# Nanobody substitutions against a gammaproteobacterial histone acetyltransferase

The target is a histone acetyltransferase from Gammaproteobacteria, possibly a single domain: MDIRFKSIDIGTHFFECVAFRRDAYFCSFGTDVGFENSIIGYEALLRQNTLEKGWYYFHIWHKSQLIGQLEFRSFSRSVGTGYVQLIYLIPEYRGLGLGTKLQELIRTQLRDAGCSKAMLCVSRANETALRHYKRSGWEYLFPNPKGKNMDFYQIDL

The starting nanobody, numbered sequentially like the target, is: QVQLVESGGGLAKPGGSLRLSCVATGTIPSDKDVGWYRQAPGKDRELVAEIITGKPPNYADSVKGRFTISRDDAKNAVYLQMSDLKSEDTAVYYCNIINPGERGDYPLGLEYWGQGTRVTVSS

Backbone model:
Amino acid sequence: MDIRFKSIDIGTHFFECVAFRRDAYFCSFGTDVGFENSIIGYEALLRQNTLEKGWYYFHIWHKSQLIGQLEFRSFSRSVGTGYVQLIYLIPEYRGLGLGTKLQELIRTQLRDAGCSKAMLCVSRANETALRHYKRSGWEYLFPNPKGKNMDFYQIDL
Amino acid sequence: QVQLVESGGGLAKPGGSLRLSCVATGTIPSDKDVGWYRQAPGKDRELVAEIITGKPPNYADSVKGRFTISRDDAKNAVYLQMSDLKSEDTAVYYCNIINPGERGDYPLGLEYWGQGTRVTVSS
């Protein structure tokens, strides 16, 4: 299955960005209560960050269909470590082996930016995502002290 | 909408001092981490200093002993006292407020950043 990665066209596709984050929120918590607060300032943040080095915002396309979204950055609190904020595919494209292609894009971009590692945080309740990350080589690091049932994971690039 | 406004940047000579301030307005999570990052021309943004709730301040090796981060939660403000400035400290300085979502608590998932304040250190 051939997929394409394109920078997010915010003027055309911001509604889809919100819809994708709403579904990802629901996958993590089983509810959308609190979602609107979680995206306060999101459009302005996307417009600002896409103009700056070190921020990566991609839509994932299959033919003419928009099927997912990636958000990550090549810097974090740890030197040489990138941070992955969002990996999202719409439900009909999950379980098709596309996760490997997404991981390859992220790793290539972060390595090219000079990173030797990447981090993410994931809910323990998101068992499908956890199985995918562990299969991809992500390793548990420590619990997130700020979020119940949230853990940090790390991978060498 | 959450807004962060940095101030206190400007021109300094090597060995000089500047004090950066960052004030947040709008709806902000009550439990938050705070930090200062900087971005020099042609480079990626890098951590300068941070306060993780419940832990002592943490600093980049390049600024240890010269910079001090502090916070005033009642004012939703974060400060960076910079001393013994060097030409390599020249950058745009960004404050951020990280709710737990920046650390992978996805549903709270946004980092709040300001527009930056420019610091130039030249003789």

All structures and effects on binding described here come from computation, not experiment.

## 1. Position 104

Substituting G to E at position 104, in CDR3, leaves predicted binding essentially unchanged. The glycine has no stable contact, and the glutamate only grazes target F29, while binder P100 and Y106 lose contact with target K146 and Y25, respectively. The starting nanobody remains the reference, the best design so far and the parent of each new mutant.

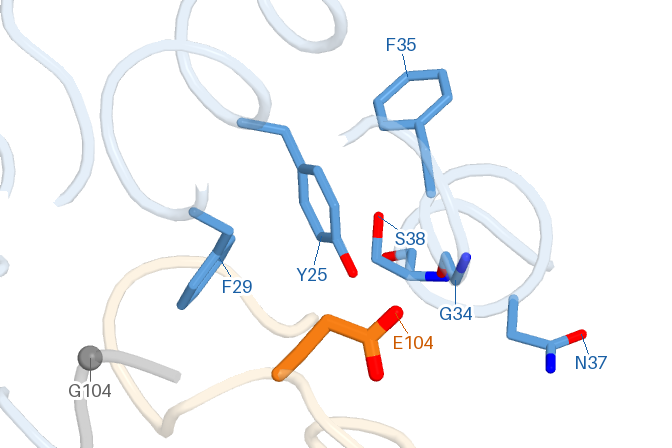
G to E at position 104 near target F29 and S38, with the old side chain gray, the new one orange and target residues blue. These views use one predicted model apiece and draw its polar contacts as dashes; the discussion ignores those that don't recur across predictions.

## 2. Positions 52, 103 and 104

With I to F at position 52, R to D at 103 and G to S at 104, predicted binding is weaker. In the reference, I52 in CDR2 brushes target R77 and the other two make no lasting contact. The mutant cannot be placed reliably, leaving the cause unresolved, and is discarded.

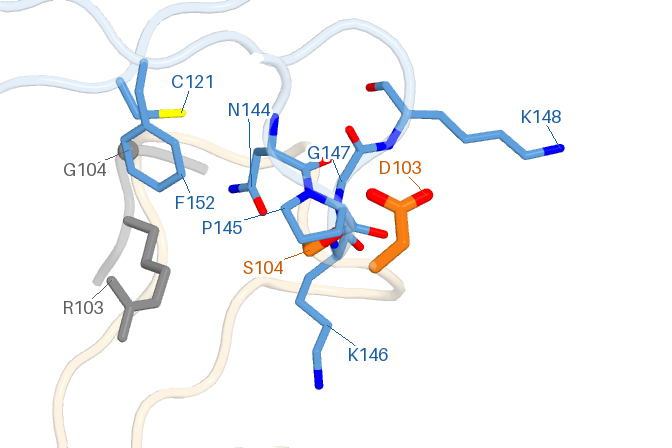
R to D at 103 and G to S at 104, overlaid on the reference pose near target N144 to K148.

## 3. Position 104

G to V at position 104 makes no appreciable difference to predicted binding. The valine rests against target S38, binder D31 adds a backbone hydrogen bond to target K146, and binder L108 replaces Y106 against target Y25. Position 104 seems tolerant in this loop, and the reference stands.

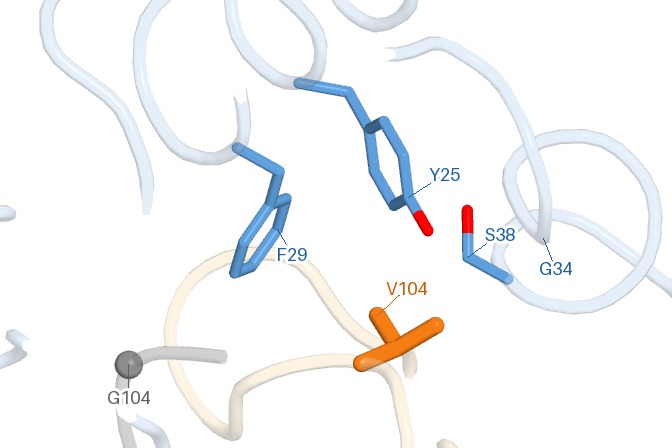
G to V at position 104, with target Y25, F29, G34 and S38.

## 4. Position 29

P to S at position 29, in CDR1, gives a predicted gain. Neither residue holds a contact with the target, so the interface offers no explanation, although removing proline's constraint might let the loop settle differently. This mutant becomes the reference.

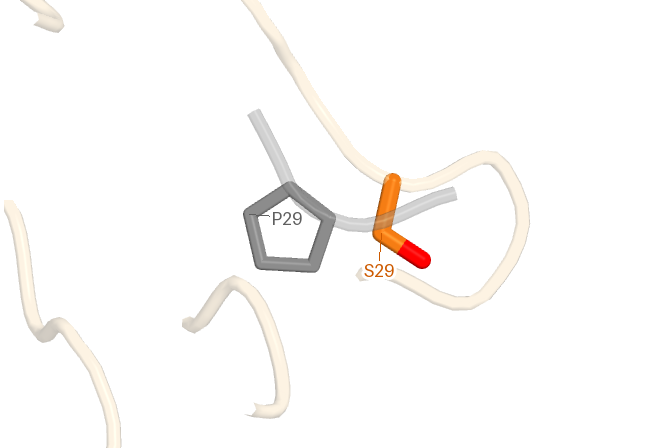
P to S at position 29, with no target residue near enough to draw.

## 5. Positions 101, 105 and 109

Together, G to P at position 101, D to Q at 105 and G to A at 109 are expected to help. Where the glycines had no steady partners, P101 lies against target N37 and S38, and the A109 backbone hydrogen-bonds to target Q85. Q105 keeps the aspartate's contact with target F29 and adds a hydrogen bond to Y25.

Binder L108 also engages target R21 and A24, and binder Y112 bonds to the backbone of target I40. Replacing flexible glycines may steady CDR3 against these helices, but no substitution can be credited individually. All three are carried forward.

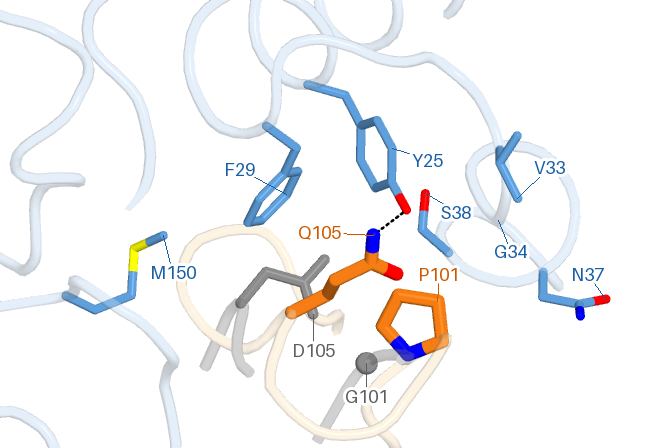
G to P at 101 and D to Q at 105, beside target Y25, F29, N37 and S38.

## 6. Positions 31, 105 and 108

Combining D to K at position 31, Q to D at 105 and L to F at 108 brings a large predicted loss. In the reference, D31 forms a salt bridge with target K146, Q105 meets target Y25 and F29, and L108 nestles against target A24 and Y25. Lysine could repel K146 and phenylalanine could crowd the helix, but without a dependable pose both ideas are conjecture. The reference is retained.

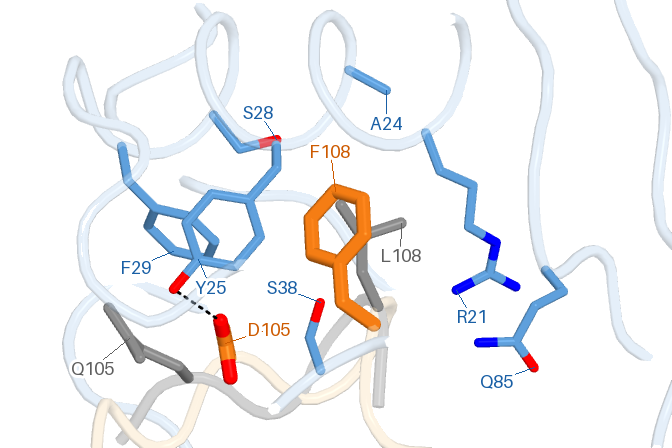
Q to D at 105 and L to F at 108, near target R21, A24, Y25 and F29.

## 7. Position 112

Y to R at position 112 is expected to hurt. Arginine preserves the hydrogen bond to the target I40 backbone but gives up the tyrosine's contact with target L45. Binder P101 also leaves target N37 and S38, and binder L110 leaves S38, while new framework contacts with target I40 and K53 apparently fail to compensate. The ring probably suits the nonpolar leucine better, and tyrosine stays.

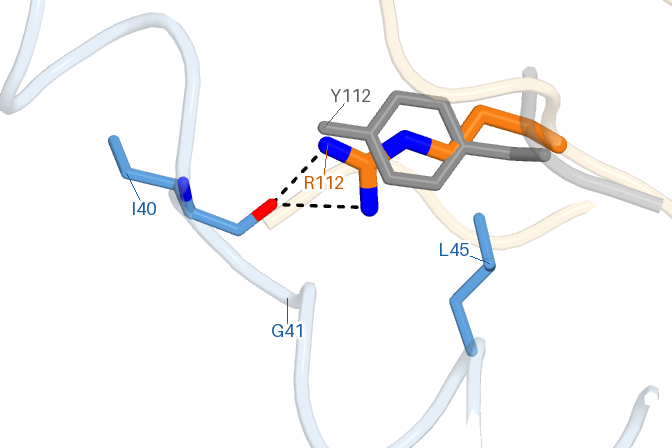
Y to R at position 112, with target I40, G41 and L45.

## 8. Position 55

Predicted binding is stronger after K to F at position 55, in CDR2. The lysine scarcely reaches target P145, whereas phenylalanine lies against both P145 and K146. An aromatic ring pairs well with proline, and removing a positive charge near K146 may also help. Although binder R45 loses its salt bridge to target E52, this mutant becomes the reference.

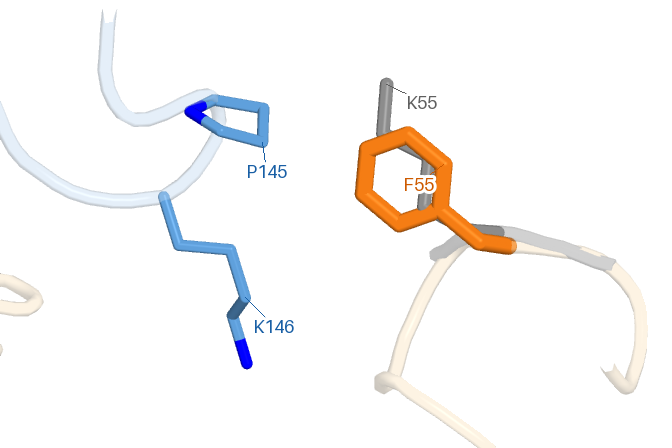
K to F at position 55, beside target P145 and K146.

## 9. Position 100

P to A at position 100 produces a large predicted loss. Neither residue touches the target consistently, and the only change is an added contact between binder Q105 and target Y25, which does not explain the result. The proline may hold CDR3 in shape, and it is kept.

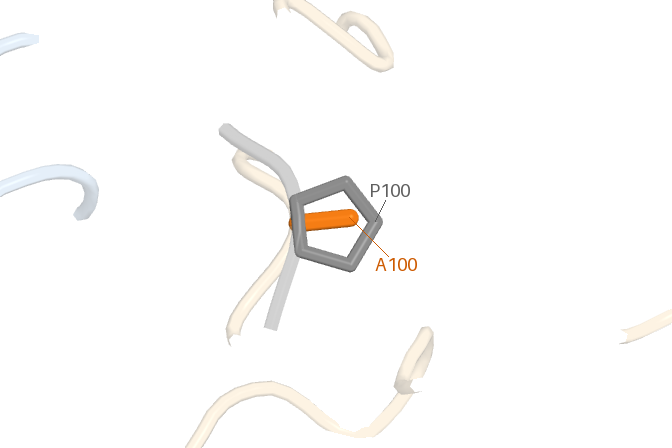
P to A at position 100, with no target residue within drawing range.

## 10. Positions 103, 107 and 112

Predicted binding is much weaker with R to K at position 103, P to Y at 107 and Y to D at 112. In the reference, R103 skims target K146, P107 sits among target F29, C121 and M150, and Y112 covers target L45. Tyrosine may be too bulky at 107 and aspartate too polar at 112, but no trustworthy pose emerges to test either idea. None is adopted.

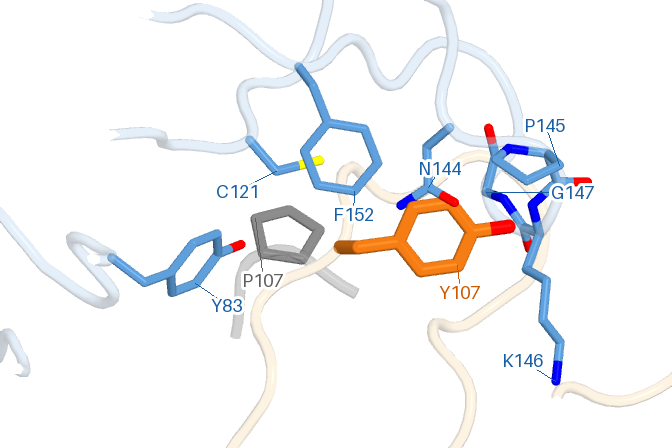
P to Y at position 107, overlaid on the reference pose near target Y83, C121 and F152.

## 11. Position 31

On its own, D to P at position 31 is expected to hurt greatly. The aspartate engages target K146 through both a salt bridge and a backbone hydrogen bond. Proline has neither a charge nor a backbone NH, and the mutant's placement is uncertain. Together with mutant 6, this suggests that the pairing with K146 matters, and D31 remains.

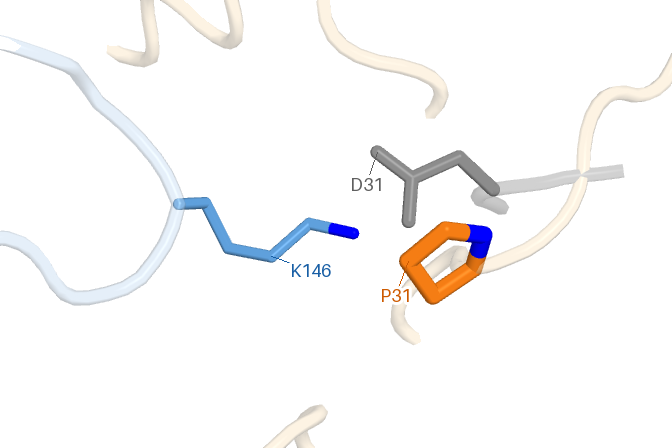
D to P at position 31, with target K146.

## 12. Position 103

A predicted loss follows R to Y at position 103. The arginine lies at the fringe of target K146, while tyrosine instead meets target F29, T31 and V33. Binder Y106 gains contact with target C121, but binder Q105 loses its hold on target Y25 and F29. The new ring seems to displace a more useful interaction, so the reference is unchanged.

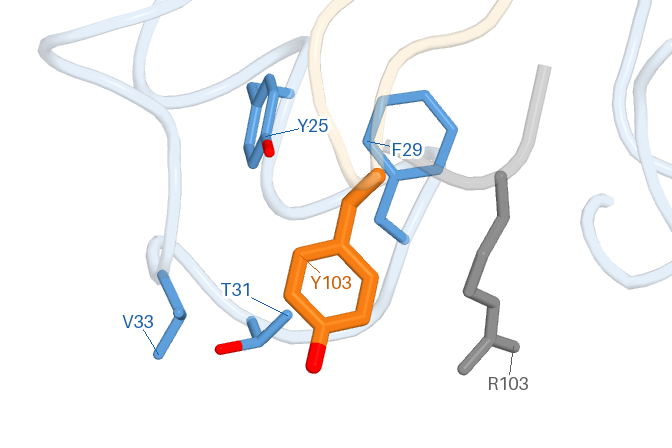
R to Y at position 103, with target Y25, F29, T31 and V33.

## 13. Positions 102, 104 and 108

E to F at position 102, G to V at 104 and L to V at 108 together make predicted binding far weaker. In the reference, E102 touches target G34, G104 grazes target K146 and G147, and L108 contacts target R21, A24 and Y25. Valine at 104 is neutral in mutant 3, but the loop has since changed. With no credible pose, the loss cannot be assigned, and the mutant is dropped.

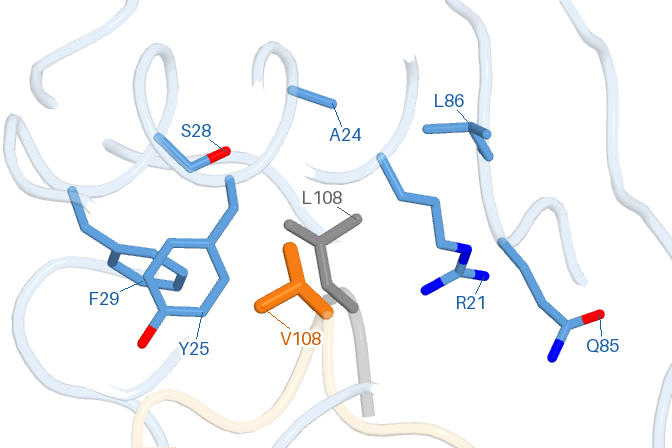
L to V at position 108, near target R21, A24 and Y25.

## 14. Position 98

I to V at position 98, at the base of CDR3, is expected to help. Neither side chain has a stable target contact, so the effect is probably indirect. Binder D31 and R103 settle against target K146, and binder R45 regains its salt bridge to target E52, while binder I52 and A109 release target K146 and Q85, respectively. The mutant becomes the reference.

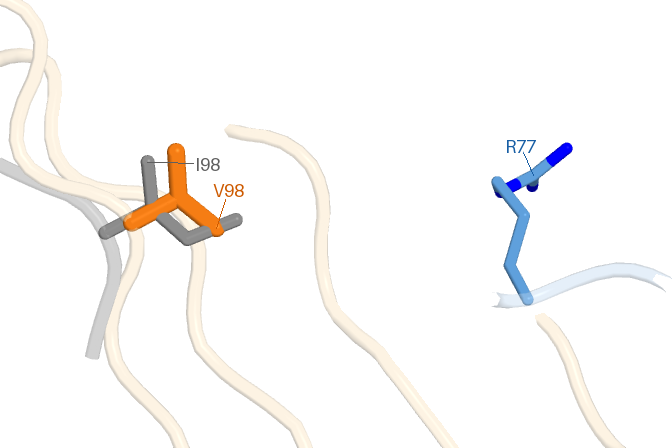
I to V at position 98, with target R77.

## 15. Positions 55, 106 and 112

F to H at position 55, Y to F at 106 and Y to D at 112 cause a large predicted loss. In the reference, F55 covers target P145, Y112 meets target I40 and L45, and Y106 lies among target C121, N144 and F152 while hydrogen-bonding to K146. Losing the Y106 hydroxyl or the Y112 ring could matter, but the pose is too uncertain to separate them. The reference is kept.

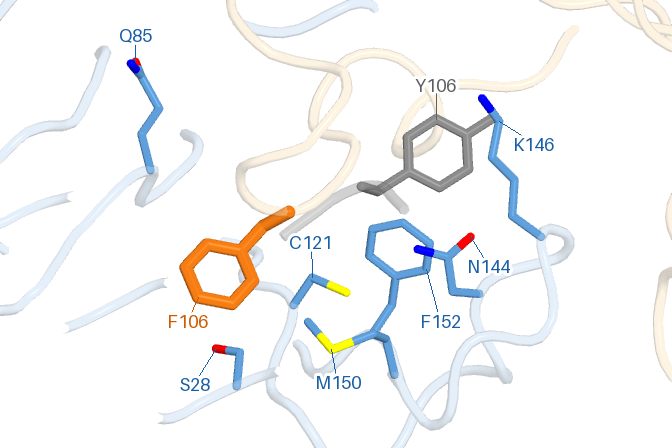
Y to F at position 106, among target C121, N144, K146 and F152.

## What the predictions favor

The best design is mutant 14, which carries S29, F55, V98, P101, Q105 and A109. Its interface is modelled with confidence, and its predicted binding is far stronger than that of the starting nanobody.

Its sequence is: QVQLVESGGGLAKPGGSLRLSCVATGTISSDKDVGWYRQAPGKDRELVAEIITGFPPNYADSVKGRFTISRDDAKNAVYLQMSDLKSEDTAVYYCNIVNPPERGQYPLALEYWGQGTRVTVSS

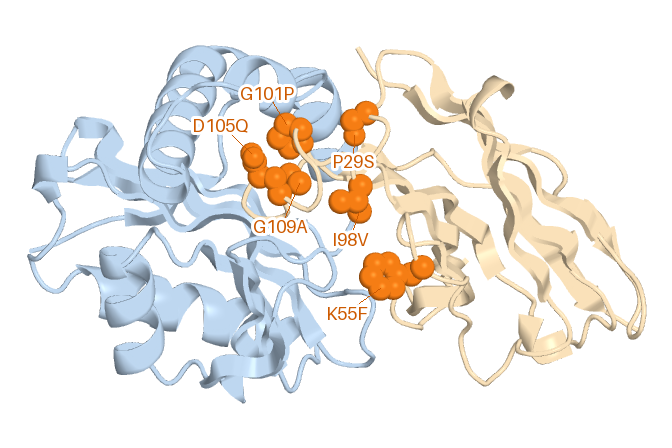
The final complex, with the target pale blue, the binder pale orange and side chains that differ from the start as orange spheres.

The predictions favor acidic residues facing the target's basic ones: binder D31 and D33 at K146, E50 at R77 and E111 at R73. Of these, only D31 is varied here. Near target P145, an aromatic residue at binder position 55 is preferred to lysine.

CDR3 carries much of the interface. Binder P107, L108 and L110 supply nonpolar surface to target F29, Y25 and Y42, respectively, while Q105, Y106 and Y112 combine close packing with hydrogen bonds to target Y25, K146 and I40. Framework Y37, R45 and W113 gather around target F75. Residues without direct contacts matter too, with S29, V98 and P100 favored.

The single substitutions to avoid are proline at 31, alanine at 100, tyrosine at 103 and arginine at 112. Changes at 106, 107 and 108 warrant caution, although their predicted losses occur only in combination with other substitutions.